The target was a pentatricopeptide repeat-containing protein from Mesangiospermae.

Target sequence: MLKHWMYFGKCKWWGIEPDEISIVSVLPACAQLGSLELGEWIHMYCDKNHLLRRTVICNALIEMYIKCGCINQASQLFDQMVKRDVVSWSTMIGGLANHGKAHKAINLFHEMQRWNCSFYVA

Starting minibinder sequence: NNNGDGGDDAEDARRIFILLNKLKAAIAIAAALAREIERSGGGASAEVYSNLEYFLSEIRRLIAMIEALL

All structures and binding effects described here were predicted by modelling, not measured.

## Mutant 1: I29M

I29M was expected to weaken binding greatly. In the starting binder, Ile29 on the first helix nestled among the target's Ile93, Ala105, Ile106 and Phe109. The mutant could not be placed reliably on the target, so its contacts were unknown. Methionine is also hydrophobic, but longer and more flexible, which suggested that this patch needed isoleucine's compact, branched shape.

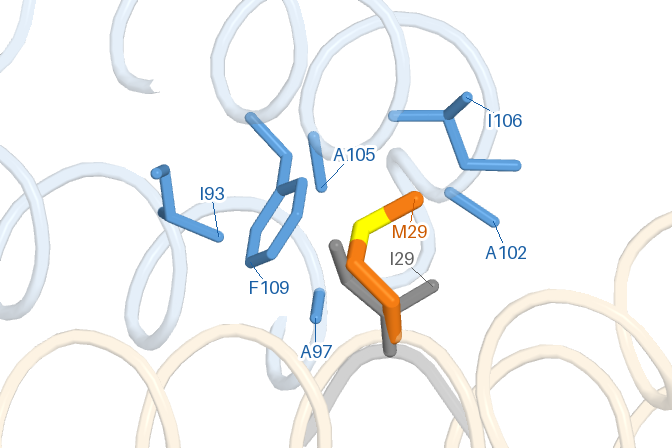
I29M, overlaid on the earlier pose near target Ile93, Ala105, Ile106 and Phe109, with the old side chain gray, the new one orange and target residues blue. In every panel, a dashed line is a polar contact in that particular model; the discussion ignores those that don't recur across predictions.

## Mutant 2: I18L/A28N

With I18L/A28N in place, the binder was predicted to hold the target more loosely. On its first helix, Ile18 had rested against target Val86 and Tyr120, while Ala28 had only grazed Gly94, Ala97 and Asn98. No dependable model of the complex emerged. Leucine's different branching or asparagine's larger, polar side chain could have been responsible.

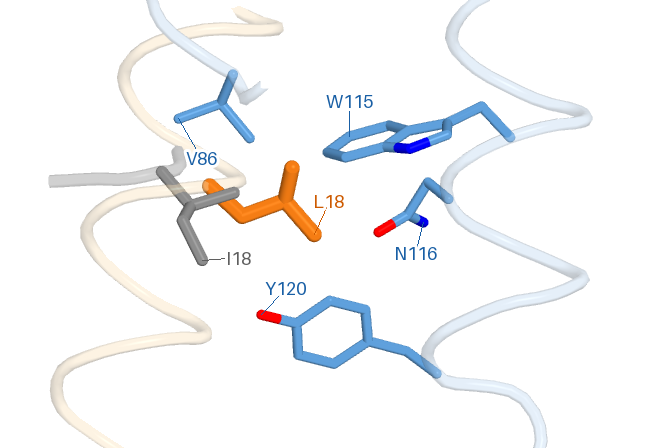
I18L beside target Val86, Trp115, Asn116 and Tyr120.

## Mutant 3: K22Y

Relative to the best design so far, K22Y was predicted to bind far better. Lys22, on the binder's first helix, had touched target Met112 and hydrogen-bonded to Asn116. Tyrosine instead lay against Val86, Phe109, Met112 and Gln113, and hydrogen-bonded to the Met112 backbone. Its ring likely filled a largely hydrophobic site while its hydroxyl kept a polar attachment.

Elsewhere, binder Ile18 and Leu19 picked up target Phe119 and binder Arg61 reached Tyr120, although binder Glu58 lost its hydrogen bond to Gln113. K22Y was carried forward.

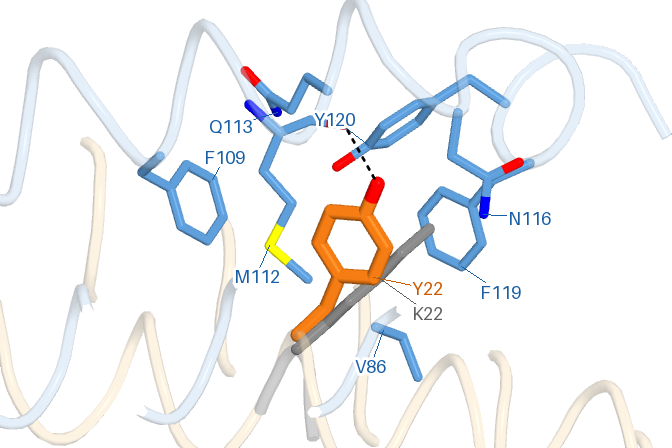
K22Y among target Val86, Phe109, Met112, Gln113 and Asn116.

## Mutant 4: Y22A/F55P

The next changes were Y22A/F55P, and the predicted outcome was a steep decline in binding. Both removed binder rings that had met target Phe109: the new Tyr22, and Phe55 on the second helix, which also covered Ile106. The mutant had no trustworthy pose. Alanine cannot fill a ring's space and proline tends to break helices, so either change might have done the damage.

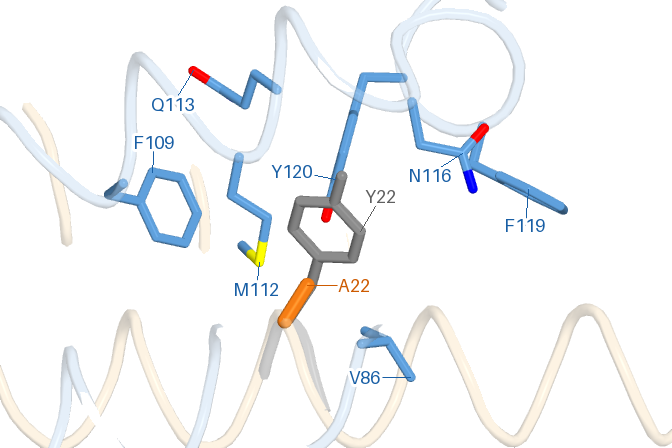
Y22A near target Val86, Phe109, Met112 and Gln113.

## Mutant 5: F17M/I29F/E47D

F17M/I29F/E47D was expected to weaken binding severely. Binder Phe17 had covered target Val86 and Val87, Ile29 had occupied its hydrophobic patch, and Glu47 had just brushed target His103. The mutant's position on the target was uncertain. A rigid ring crowding the Ile29 site was a plausible cause, given the I29M result, but the other changes could not be excluded.

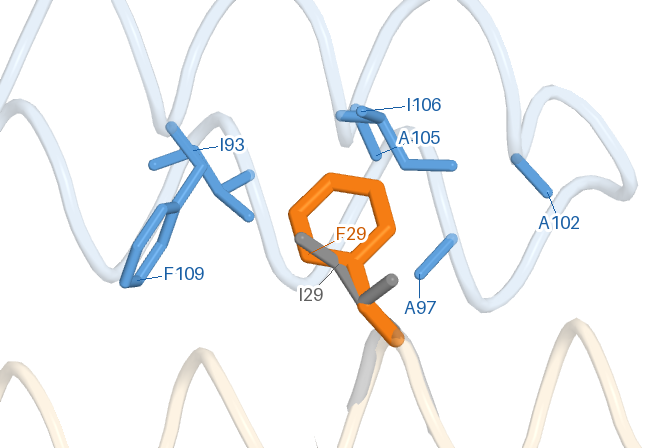
I29F, overlaid on the earlier pose, with target Ile93, Ala105, Ile106 and Phe109.

## Mutant 6: R15Q/Y54R/F55Y

Once R15Q/Y54R/F55Y was introduced, the modelled binder bound more loosely. Its Gln15 gained a contact with target Phe119, and Tyr55 still covered Ile106 and Phe109. On the second helix, however, Arg54 found no lasting partner where tyrosine had leaned on target His110. That loss may have mattered, as may the added hydroxyl at position 55 beside a hydrophobic surface.

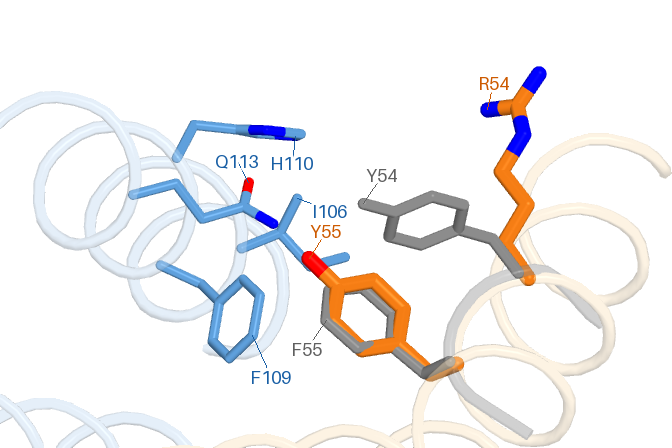
F55Y and Y54R facing target Ile106, Phe109, His110 and Gln113.

## Mutant 7: D5G/N21H/Y22K

Compared with the best design so far, D5G/N21H/Y22K was computed to bind much worse. Binder position 5, in a loop, stayed clear of the target, and His21 kept the contacts of Asn21. Lys22 returned to target Met112 and Asn116, giving up Val86, Phe109 and Gln113. Binder Glu58 regained its bond to Gln113, while Leu19 and Arg61 lost their target contacts. This largely reversed mutant 3, making the missing tyrosine the likeliest cause.

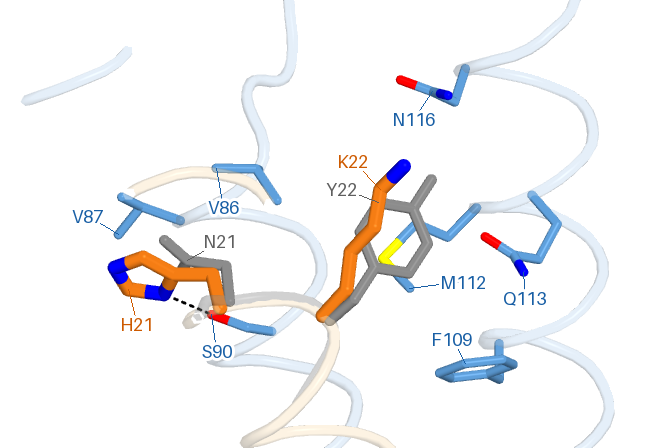
Y22K and N21H with target Val86, Ser90, Phe109, Met112 and Asn116.

## Mutant 8: I18V

The binder received I18V, with essentially no change in predicted binding. Valine touched target Val86 and Phe119 just as isoleucine had. It keeps the same branching close to the backbone, and isoleucine's extra carbon apparently added little here. Ile18 was retained.

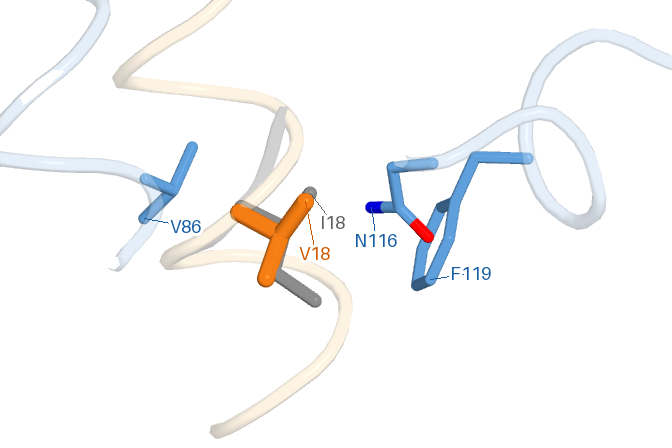
I18V beside target Val86, Asn116 and Phe119.

## Mutant 9: L19M/N21S/A25V

L19M/N21S/A25V was expected to weaken binding. Binder Met19 still met target Phe119, and Val25 kept alanine's partners Ser90, Ile93 and Phe109. Ser21, though, lost asparagine's hydrogen bond to target Ser90 and its contact with Val87, and only skimmed Val86 and Ser90.

Binder Ile18 and Tyr22 also let go of Val86, and Ala26 of Phe109. Serine may have been too short, or the bulkier valine may have propped the helix away from the target.

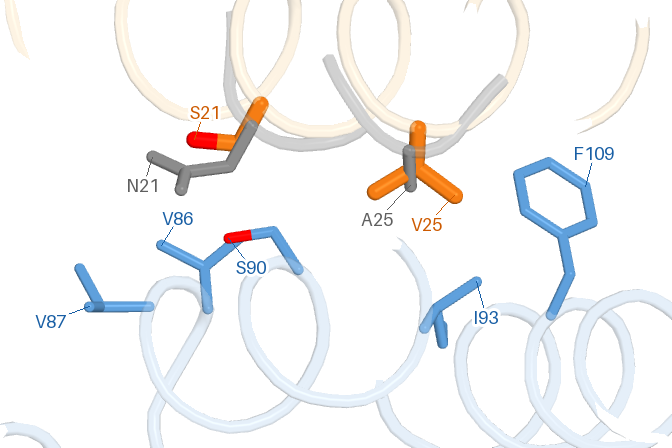
A25V and N21S against target Val86, Val87, Ser90, Ile93 and Phe109.

## Mutant 10: I29F/A32Q/N51I

With I29F/A32Q/N51I adopted, the binder was predicted to bind far more loosely. Besides replacing Ile29, this enlarged binder Ala32, which had sat against target Ala97, and made binder Asn51 hydrophobic next to target Ile106. No reliable arrangement of the complex resulted. Crowding at position 29 was again a suspect, although glutamine might also have been too large at 32.

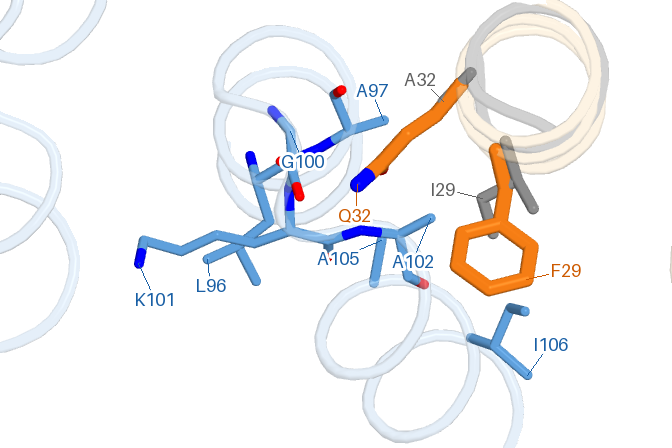
I29F and A32Q, overlaid on the earlier pose, near target Leu96, Ala97, Ala105 and Ile106.

## Mutant 11: N21M

Against the best design so far, N21M was predicted to bind worse. Binder Asn21 had touched target Val86, Val87 and Ser90 and hydrogen-bonded to Ser90. Methionine lost Val87 and bonded to Ser90 only through the backbone, while binder Ala25 slipped off Ser90. The site seemed to prefer a polar side chain long enough to reach the serine and both valines.

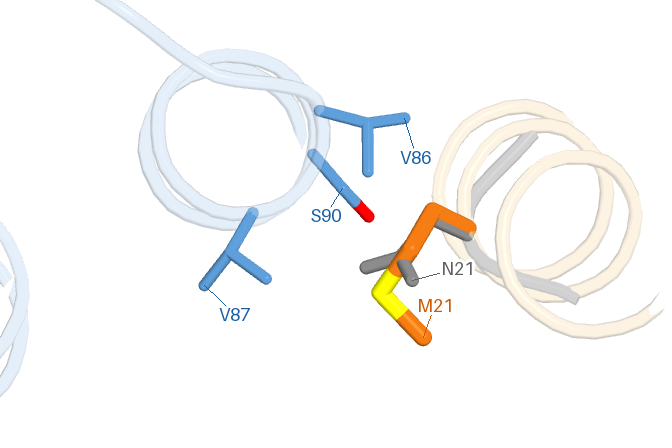
N21M facing target Val86, Val87 and Ser90.

## Mutant 12: A28S

The change A28S left predicted binding about the same. Like alanine, the binder's serine made only glancing contact with target Gly94 and Ala97. A small hydroxyl seemed to be tolerated there without finding anything useful to do, and Ala28 stayed.

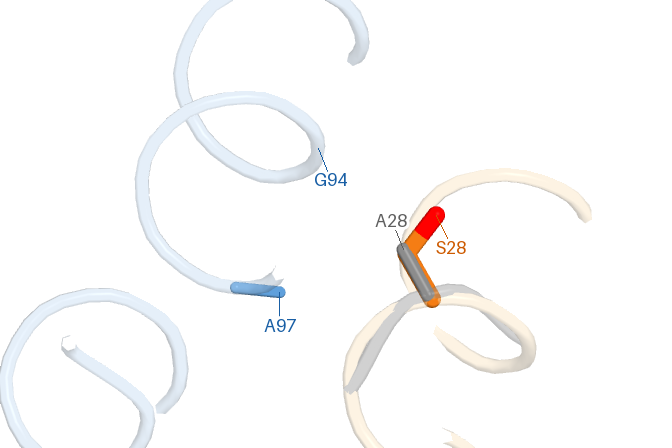
A28S next to target Gly94 and Ala97.

## Mutant 13: L19V/K24E

L19V/K24E was expected to improve binding. On the binder's first helix, Val19 lost leucine's steady contact with target Phe119, and Glu24 lightly touched Ser90 where lysine had had no regular partner. These contacts did not explain the gain. Replacing a positive charge with a negative one might have helped, but neither change was tested alone. Both were carried forward.

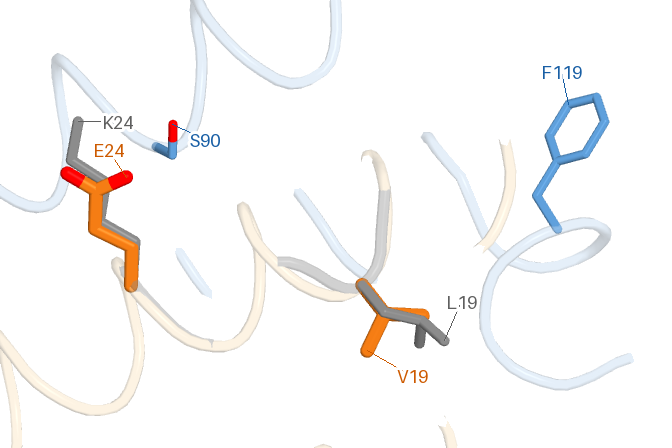
L19V and K24E with target Ser90 and Phe119.

## Mutant 14: L52Y/F55Q/L62T

Once L52Y/F55Q/L62T was placed in the second helix, the modelled binder held the target much more loosely. Its position 52 remained out of contact, and Thr62 lost leucine's faint touch on target Tyr120. Gln55 kept target Phe109 but no longer covered Ile106.

Binder Tyr22 also lost Val86, Tyr120 and its bond to the Met112 backbone, bonding to Gln113 instead. A polar replacement for Phe55 may have unsettled the packing around both helices, though this mutant could not establish that.

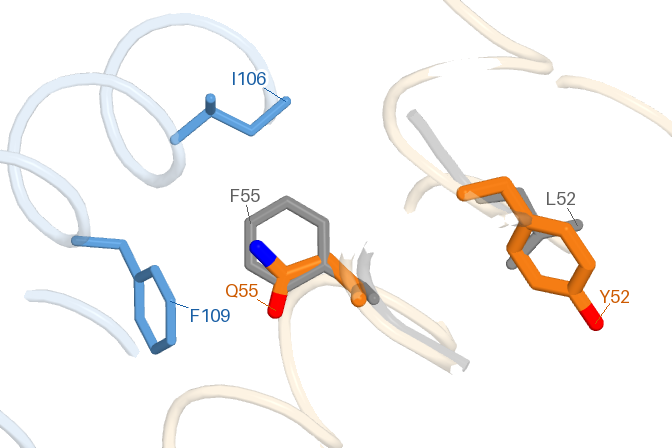
F55Q and L52Y with target Ile106 and Phe109.

## Mutant 15: A28S/I29Y

Relative to the best design so far, A28S/I29Y was computed to bind far worse. The model gave no convincing placement for the binder. Since A28S alone had been tolerated in an earlier design, suspicion fell on Tyr29. It brought both bulk and a hydroxyl to the patch of target Ile93, Ala105, Ile106 and Phe109 that isoleucine had fitted.

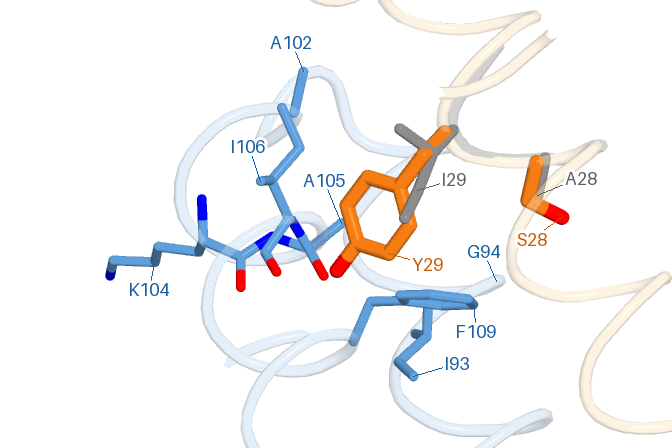
I29Y and A28S, overlaid on the earlier pose, near target Ile93, Gly94, Ala105, Ile106 and Phe109.

## Mutant 16: N21H

N21H was made on its own, and the predicted outcome was no real change in binding. The binder's histidine touched target Val86, Val87 and Ser90 and kept the hydrogen bond to Ser90. Its polar ring apparently supplied the reach and bonding that serine and methionine had not combined. Asn21 remained in the best design so far.

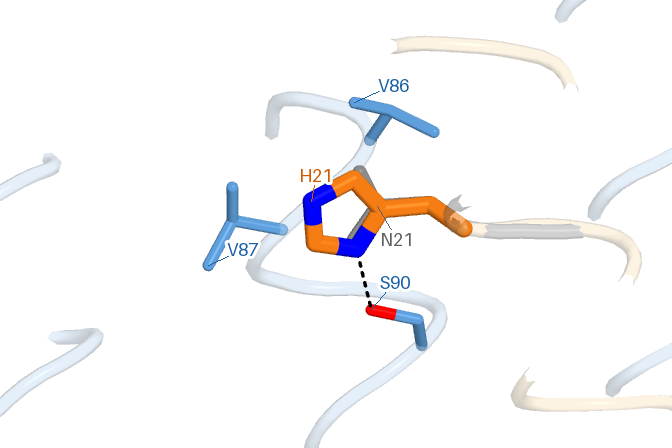
N21H beside target Val86, Val87 and Ser90.

## Mutant 17: R35V/E58V

R35V/E58V was expected to leave binding much as it was. Binder Val35 lost arginine's hydrogen bond to the target's Ala97 backbone. Val58 gave up glutamate's contact with target Phe109 and its bond to Tyr120, but met Val121, as did binder Leu62.

Binder Tyr22 also lost Gln113 and Tyr120, and Tyr54 lost a hydrogen bond to Gln113. Either these interactions contributed little or the new hydrophobic contacts offset them. Neither change was kept.

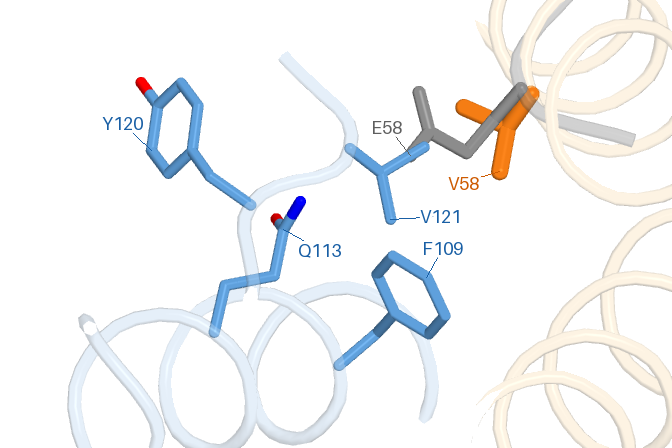
E58V near target Phe109, Gln113, Tyr120 and Val121.

## Mutant 18: F55Q

With F55Q alone, the binder was predicted to bind far more loosely. Its Phe55 had covered target Ile106 and Phe109, and with glutamine no dependable pose was found. This change was thus enough to produce a large decline like that of mutant 14, probably because a flexible amide was a poor substitute for a ring on this hydrophobic surface.

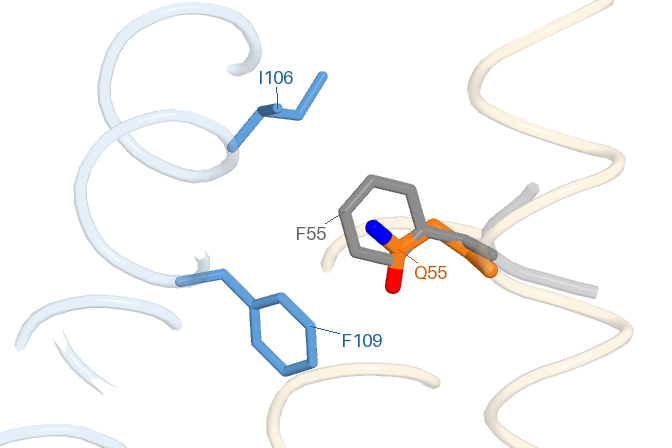
F55Q opposite target Ile106 and Phe109.

## Mutant 19: L20R/N21H/L52Y

Compared with the best design so far, L20R/N21H/L52Y was predicted to bind better. Binder His21 again preserved the contacts with target Val86, Val87 and Ser90, including the hydrogen bond. Positions 20 and 52 had no steady target contact before or after, so the contacts left the gain unexplained. Because N21H alone had been neutral, the benefit presumably involved Arg20, Tyr52 or the combination, perhaps through effects on the binder's own fold. All three were kept.

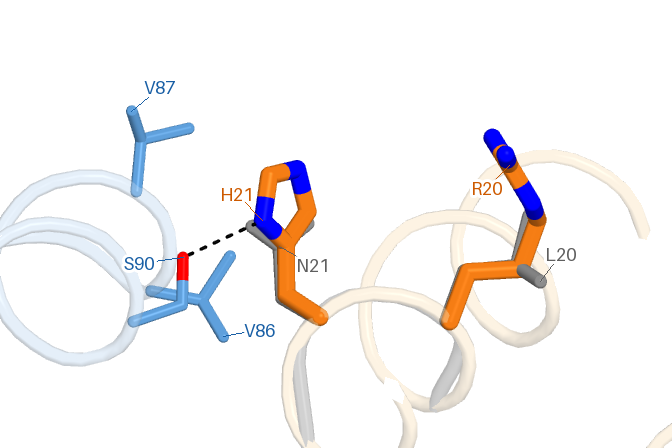
N21H and L20R with target Val86, Val87 and Ser90.

## What the predictions favored

Mutant 19 was the best design overall. It carried L19V/L20R/N21H/K22Y/K24E/L52Y and was predicted to bind far better than the start, with a confidently modelled interface in which binder Val19 did touch target Phe119.

Final sequence: NNNGDGGDDAEDARRIFIVRHYLEAAIAIAAALAREIERSGGGASAEVYSNYEYFLSEIRRLIAMIEALL

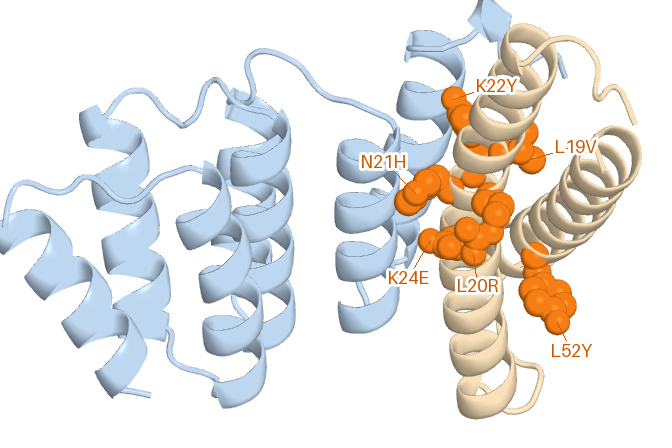
The final complex, with the target pale blue, the binder pale orange and side chains that differ from the start as orange spheres.

The predictions favored close hydrophobic packing around the target's Ile93, Ile106 and Phe109, supplied by both binder helices. Binder position 29 did best with isoleucine, position 55 with phenylalanine, and position 22 with tyrosine, whose ring reached from target Val86 to Phe109 while its hydroxyl could bond to the Met112 backbone.

At binder position 21, the models preferred asparagine or histidine, which could cover target Val86 and Val87 and hydrogen-bond to Ser90. Position 18 accepted isoleucine or valine, and position 28 alanine or serine, while the hydrogen bonds from Arg35 and Glu58 appeared replaceable. Phe17, Tyr54 and the small alanines at 25 and 32 seemed worth keeping, though they were changed only in combinations.

The predictions argued against longer or aromatic side chains at binder position 29, lysine at 22, glutamine at 55 and methionine at 21. With less certainty, they also disfavored shrinking position 21 or 22 and putting proline at 55.